Scientist: This site on a DUF7662 domain-containing protein from Alphaproteobacteria mixes acidic, basic and small residues across strands and loops. How can an antibody cover it while compensating for the water those charges lose?

The target is: MSREALMRDAARRGKYAPLYRHLDQMRGDEWATTFRELEQILGFRLPNSARLYRPWWANDVKSGHSQSMAWSMAGWKTGNVDLDAETLEFRRDKR

The starting antibody Fv is: VH: EVQLVESGGGLVQPGGSLRLSCAASGFTLSNYAMHWVRQAPGKGLEWVAYINTLVDYTSYADSVKGRFTISADTSKNTAYLQMNSLRAEDTAVYYCAREGFFDDDSGTSPFLYWGQGTLVTVSS VL: DIQMTQSPSSLSASVGDRVTITCRASQSIYDVLAWYQQKPGKAPKLLIYSASSLQSGVPSRFSGSRSGTDFTLTISSLQPEDFATYYCQQYDKTTPRTFGQGTKVEIK

Co-folded model of the target and the binder:
Amino acid sequence: MSREALMRDAARRGKYAPLYRHLDQMRGDEWATTFRELEQILGFRLPNSARLYRPWWANDVKSGHSQSMAWSMAGWKTGNVDLDAETLEFRRDKR
Amino acid sequence: EVQLVESGGGLVQPGGSLRLSCAASGFTLSNYAMHWVRQAPGKGLEWVAYINTLVDYTSYADSVKGRFTISADTSKNTAYLQMNSLRAEDTAVYYCAREGFFDDDSGTSPFLYWGQGTLVTVSS
Amino acid sequence: DIQMTQSPSSLSASVGDRVTITCRASQSIYDVLAWYQQKPGKAPKLLIYSASSLQSGVPSRFSGSRSGTDFTLTISSLQPEDFATYYCQQYDKTTPRTFGQGTKVEIK
Repeated sequence: MSREALMRDAARRGKYAPLYRHLDQMRGDEWATTFRELEQILGFRLPNSARLYRPWWANDVKSGHSQSMAWSMAGWKTGNVDLDAETLEFRRDKR
Repeated sequence: EVQLVESGGGLVQPGGSLRLSCAASGFTLSNYAMHWVRQAPGKGLEWVAYINTLVDYTSYADSVKGRFTISADTSKNTAYLQMNSLRAEDTAVYYCAREGFFDDDSGTSPFLYWGQGTLVTVSS
Repeated sequence: DIQMTQSPSSLSASVGDRVTITCRASQSIYDVLAWYQQKPGKAPKLLIYSASSLQSGVPSRFSGSRSGTDFTLTISSLQPEDFATYYCQQYDKTTPRTFGQGTKVEIK
């Protein structure tokens, strides 16, 4: 099994698996959303650091963060994070 | 293709009012934040206002708080800047701008999309 | 608010010269800094994002770097079309966004 396949399998089983599944089945290339909508998808509240610390939303999968694994392995990236408005944008990773 | 077109600039007396429009195409305004940036003649760029149209959230530069109001009409895919109690120092070209989307782990993005600008002149 | 101090305010240089423009942030903004080019009568154009990343379609003679809170835009070999005003911008916060005062580059 490739490293990518192992990471994708981990994302499907991790804490943020509901987000992985949501993104995996989405159509289109862009999704602007709110922290609240993500919490409804996840079934739990985001940690305080997600609301206080913009790098919580970083796309670096090498750091092992389970949240970034979930969206990155589903083929999406985050950006345009607004901690005051509590919004962000997902886009398909075209790499 | 993302495009932004400003309109509504003109000559106005001090204390007057003016409403600027930013017509957006190539994206759905209700899903994105919009900024206004101004540039006085021969001067630098100054950020003015922000609206996050996905939620009801706005922010303003201190120089315009209480006088300017940013808004959006999603049915027209258009953002607005209502400018009241205008002063000579508000004379500028006003640009609307939208962030790009970059994979740089900063979590924010610089302004990739700009309109052509609309001139507001406030003089006696 | 984060203040951006840009220098010089203007410069003159010849085609082929190496040109350096600097910005200093009043606090750490990591590498969350952009450079824009603005030609007369036109909207600004993004050149560099993330302090050193070149925007698509921008010539490779443009480069950016960071040392702490000091940021540098370099044009390695100035061309006639590089006559413009250059601005740095911090975007570490969604708002407010703050720009440097600008640097006007004039070609001799």

Colleague: Structures and outcomes here are computed rather than measured, with each effect resting on a model's assessment of the interface. H: and L: mark the antibody's heavy and light chains, each numbered sequentially, and unprefixed residues are the target's. The template is the best design so far.

Scientist: What does H:N52D do?

Colleague: H:Asn52, in CDR-H2, lies against Ala85 and hydrogen bonds to Thr87. Predicted affinity decreases sharply, and the mutant has no reliable placement. A carboxylate is probably unwelcome so near Asp82.

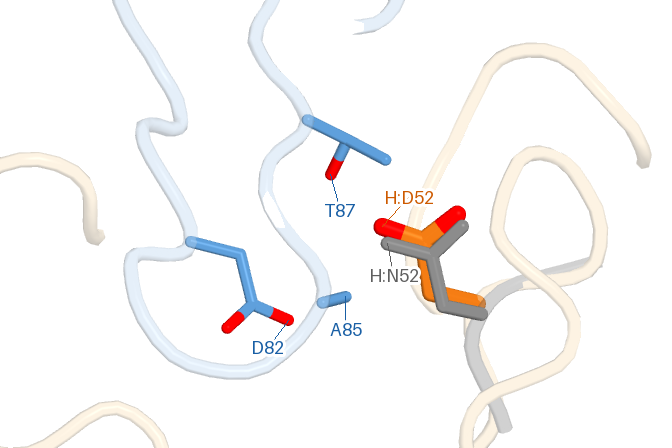
H:N52D overlaid on the earlier pose near Asp82, Ala85 and Thr87, with the old side chain gray, the new orange and target residues blue. Each close-up shows one of several predicted models, with close polar atoms joined by dashes; the text counts only contacts that most of the models share.

Scientist: And H:D56G, in the same loop?

Colleague: H:Asp56 has no lasting target contact. Predicted affinity increases, making this the template. Glycine makes no steady contact either, but H:Tyr32 gains a hydrogen bond to Arg91 while H:Leu54 loses Thr34. Less negative charge or a freer backbone may help.

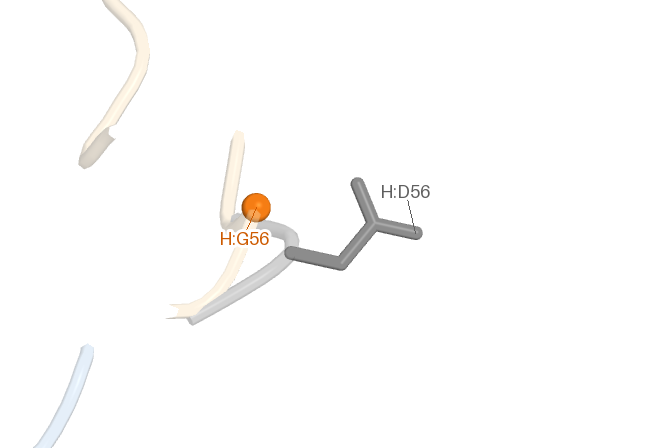
H:D56G, with no target residue close enough to draw.

Scientist: What about L:D92L, in CDR-L3?

Colleague: L:Asp92 holds Arg54 through a salt bridge and a backbone hydrogen bond. Predicted affinity is about unchanged, so the template stays. Leucine only grazes Arg54, and some CDR-H3 contacts disappear; the contacts don't explain this tolerance.

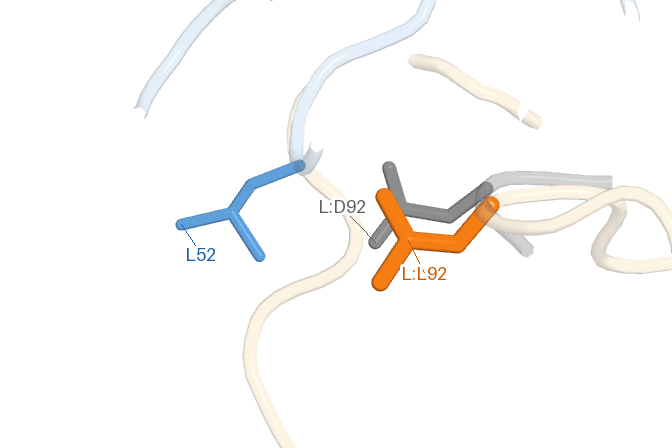
L:D92L near target Leu52, with the old binder overlaid on the new pose.

Scientist: How does H:G100K fare?

Colleague: H:Gly100, in CDR-H3, hydrogen bonds through its backbone to Asn80. There is a large decrease in predicted affinity, with no dependable pose. Lysine may lack room or disfavor the loop's shape.

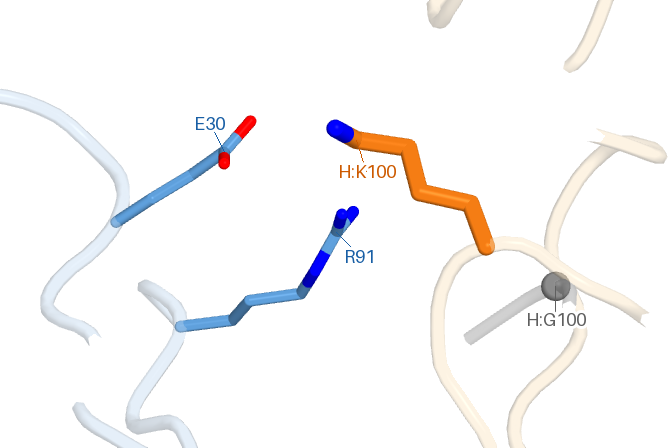
H:G100K with target Glu30 and Arg91.

Scientist: And L:T95P?

Colleague: L:Thr95, in CDR-L3, just brushes Asp84. Predicted affinity increases, and the substitution joins the template. Proline's contact is equally faint, so it may work by stiffening the loop.

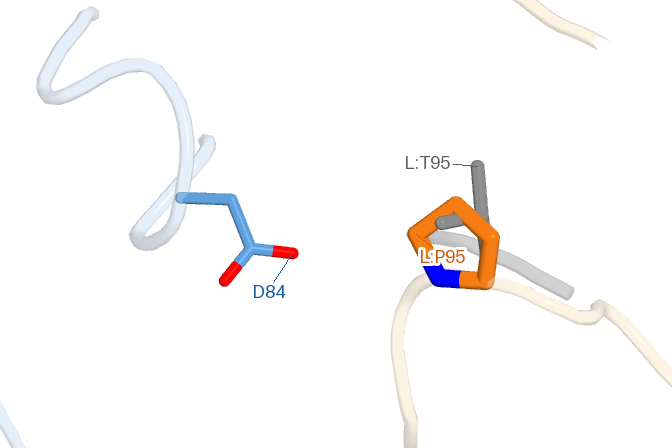
L:T95P with target Asp84.

Scientist: What happens with H:Y50M?

Colleague: H:Tyr50, in CDR-H2, hydrogen bonds to Asp82. Predicted affinity decreases greatly, and the complex cannot be modelled with confidence. Methionine lacks the hydroxyl that likely satisfies this carboxylate, as well as the ring.

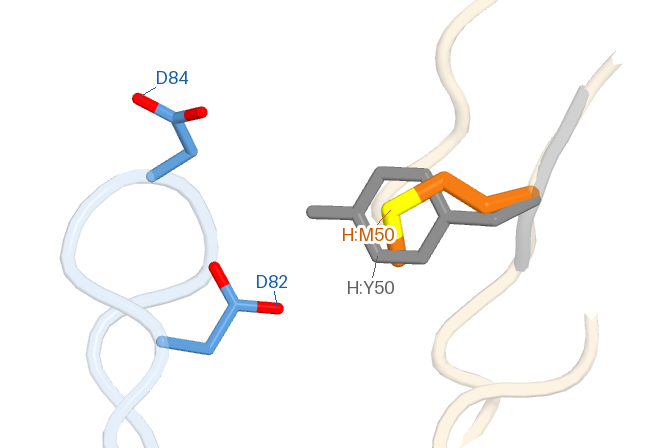
H:Y50M overlaid on the earlier pose, with target Asp82 and Asp84.

Scientist: What about H:Y57W + L:P95T?

Colleague: H:Tyr57, in CDR-H2, rests on Asp84 and Ala85, while L:Pro95 skims Asp84. The pair brings a steep decrease in predicted affinity. Tryptophan keeps both contacts, threonine has no steady one, and H:Val55 leaves Ala85. Undoing the proline probably contributes, so tryptophan's share is uncertain.

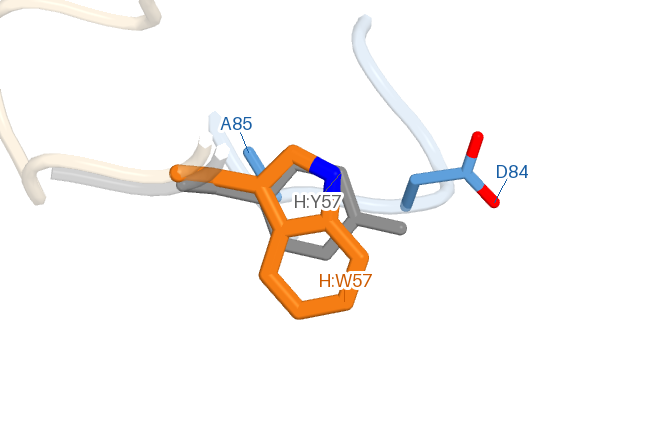
H:Y57W with target Asp84 and Ala85.

Scientist: And H:L54N?

Colleague: H:Leu54, in CDR-H2, covers the strand residues Ala32, Thr33 and Thr87. Predicted affinity decreases. Asparagine retains only Thr87, suggesting that this patch of methyl groups prefers a nonpolar partner.

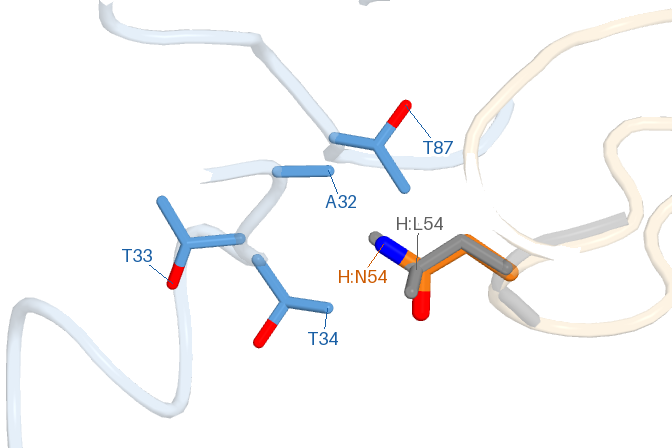
H:L54N with target Ala32, Thr33, Thr34 and Thr87.

Scientist: What does H:Y32F do?

Colleague: H:Tyr32, in CDR-H1, hydrogen bonds to Glu30 and Arg91. Predicted affinity holds roughly steady, and tyrosine stays. Phenylalanine leans on Glu89 instead; perhaps the lost bonds offer little advantage over bonds to water.

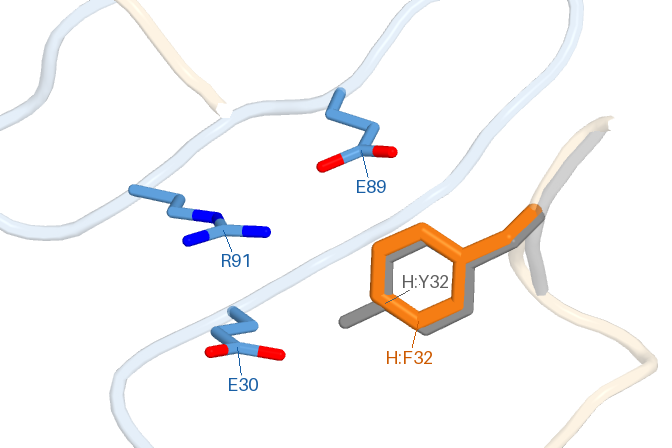
H:Y32F with target Glu30, Glu89 and Arg91.

Scientist: How about H:T108Q?

Colleague: H:Thr108, in CDR-H3, sits against the helical residue Arg54. Predicted affinity decreases markedly. Glutamine keeps that contact and bonds to the Val81 backbone, and H:Phe102 gains packing, but H:Asn31 loses Ala32 and H:Tyr32 its bond to Arg91. The longer side chain may unsettle the wider fit.

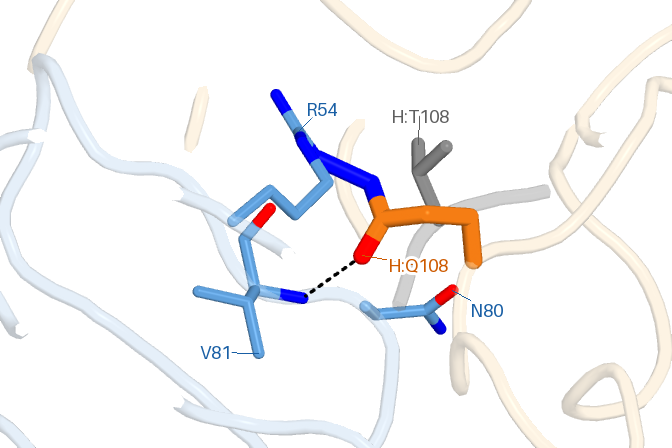
H:T108Q with target Arg54, Asn80 and Val81.

Scientist: And H:D105E, in that same loop?

Colleague: H:Asp105 scarcely reaches Ala58. Predicted affinity hardly moves, leaving the template as it is. Glutamate approaches the like-charged Asp60, a repulsion that water may screen.

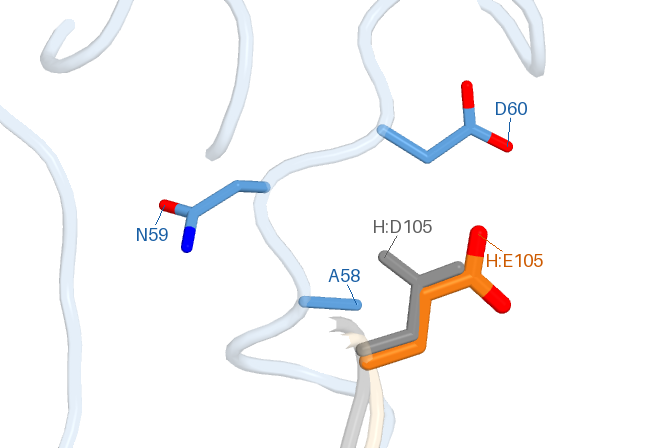
H:D105E with target Ala58, Asn59 and Asp60.

Scientist: What happens with H:L54F?

Colleague: The template's leucine contacts Ala32, Thr33 and Thr87. Predicted affinity decreases sharply. Phenylalanine reaches the same residues, but the antibody shifts, and H:Asn31 and H:Val55 lose packing. Taken with asparagine, this suggests that size matters as well as nonpolar character.

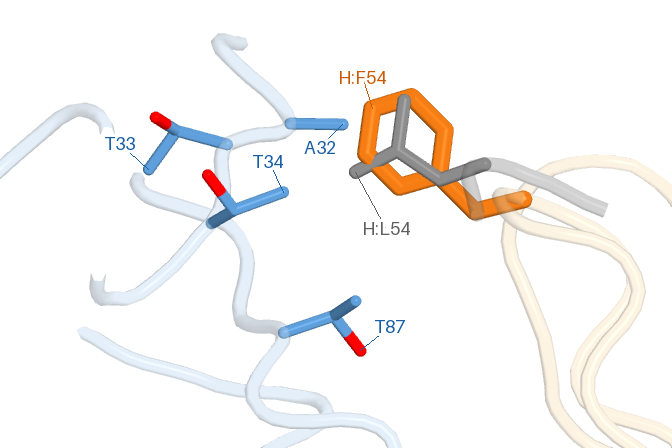
H:L54F with target Ala32, Thr33, Thr34 and Thr87.

Scientist: And H:F101Q?

Colleague: H:Phe101, in CDR-H3, lies across Thr78, Gly79, Glu89 and Arg91. The decrease in predicted affinity is large. Glutamine finds no stable contact, probably because the surface over Gly79 needs a broad, flat ring.

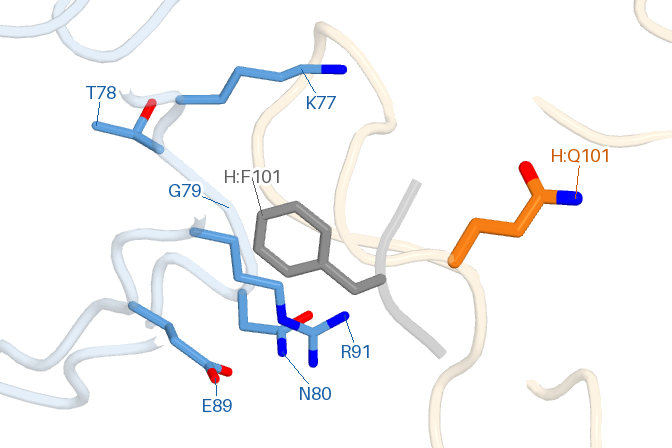
H:F101Q with target Lys77 through Asn80, Glu89 and Arg91.

Scientist: How does H:N31D fare?

Colleague: H:Asn31, in CDR-H1, touches Ala32. Predicted affinity decreases steeply. Aspartate sits near Glu30, and since its shape resembles asparagine's, repulsion is the likely cause.

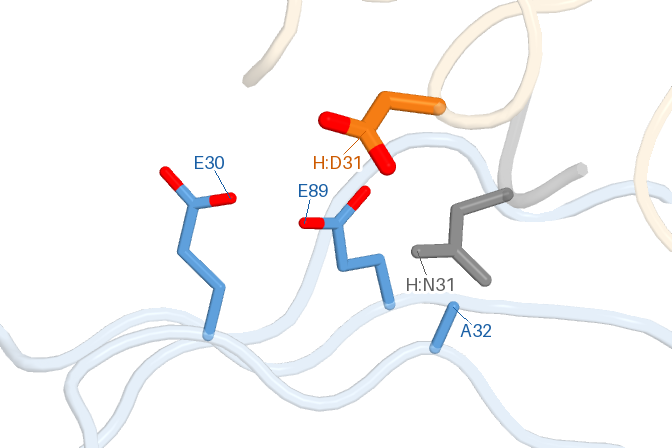
H:N31D with target Glu30, Ala32 and Glu89.

Scientist: What about H:N52A + H:Y57M?

Colleague: In this template, H:Asn52 hydrogen bonds to Asp82 and Thr87 and touches Ala85, while H:Tyr57 covers Asp84 and Ala85. Predicted affinity decreases greatly. Alanine only grazes Asp82 and Ala85, methionine keeps tyrosine's partners, and H:Leu54 and H:Val55 lose some packing. The missing hydrogen bonds are a plausible cause, though neither substitution is isolated.

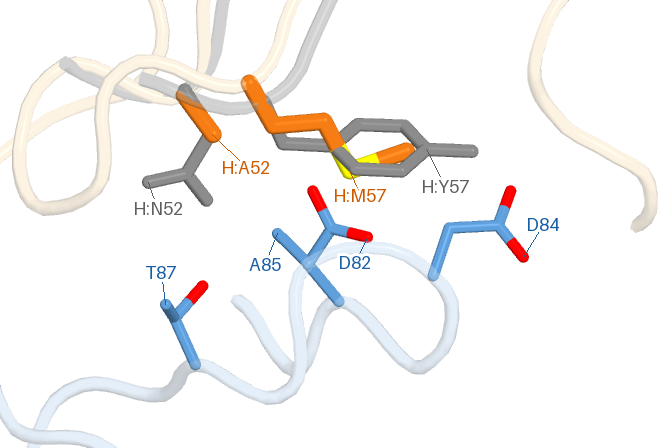
H:N52A + H:Y57M with target Asp82, Asp84, Ala85 and Thr87.

Scientist: And L:Y91N?

Colleague: L:Tyr91, in CDR-L3, has no persistent target contact. Predicted affinity decreases. The asparagine's backbone bonds to Arg54, and H:Glu99 forms a salt bridge there, but the antibody moves and loses packing on Ala32 and Ala85. Tyrosine may support the binding loops from behind.

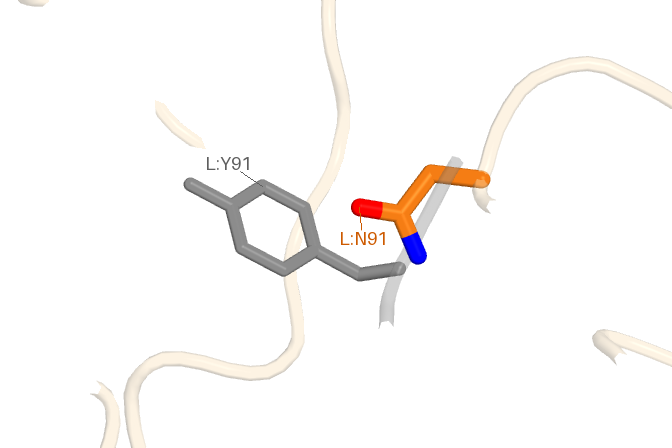
L:Y91N, with no target residue close enough to draw.

Scientist: What does H:E99L + H:F101W do?

Colleague: In CDR-H3, H:Glu99 brushes Asn80, and H:Phe101 covers Thr78, Gly79, Glu89 and Arg91. Predicted affinity increases, and this mutant becomes the template. Leucine still only brushes Asn80, while tryptophan keeps the ring's contacts and adds Lys77. The broader ring, the removed charge or both could be responsible.

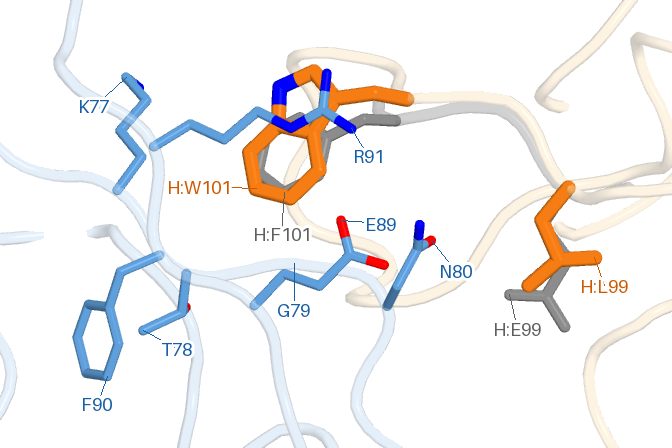
H:E99L + H:F101W with target Lys77 through Asn80 and Glu89 through Arg91.

Scientist: Which design is best overall?

Colleague: The one carrying H:D56G + H:E99L + H:F101W + L:T95P. Its interface is confidently modelled, and predicted affinity increases greatly over the start.

Its sequence is: VH: EVQLVESGGGLVQPGGSLRLSCAASGFTLSNYAMHWVRQAPGKGLEWVAYINTLVGYTSYADSVKGRFTISADTSKNTAYLQMNSLRAEDTAVYYCARLGWFDDDSGTSPFLYWGQGTLVTVSS VL: DIQMTQSPSSLSASVGDRVTITCRASQSIYDVLAWYQQKPGKAPKLLIYSASSLQSGVPSRFSGSRSGTDFTLTISSLQPEDFATYYCQQYDKTPPRTFGQGTKVEIK

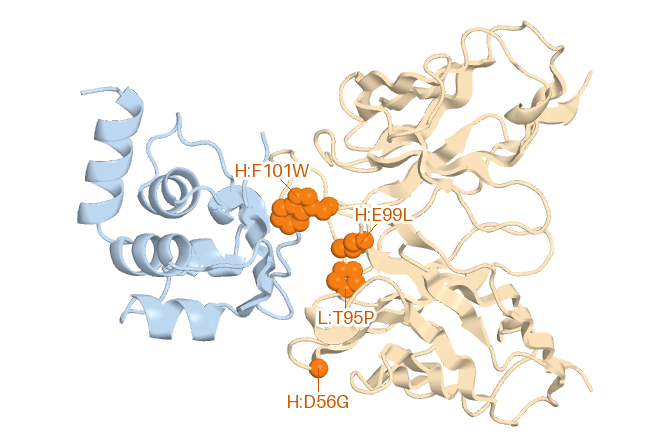
The final complex, with the target pale blue, the binder pale orange and side chains that differ from the start as orange spheres.

Scientist: So what does this target want from a binder?

Colleague: The predictions favor a broad aromatic ring at H:101 over Gly79, and a medium-sized aliphatic side chain at H:54 against Ala32 and Thr87. Around Asp82 they favor the neutral hydrogen bond donors H:Tyr50 and H:Asn52, with H:Val55 and H:Tyr57 packing alongside. They also favor keeping H:Gly100 and H:Thr108 compact beside Asn80 and Arg54.

Residues with little direct contact count too: H:Gly56, L:Tyr91 and L:Pro95 are preferred, possibly for loop shape. H:32, H:105 and L:92 tolerate the substitutions tried. The predictions argue against acidic side chains at H:31 and H:52, extra bulk at H:54, H:100 and H:108, and new polar contacts gained at the expense of existing packing.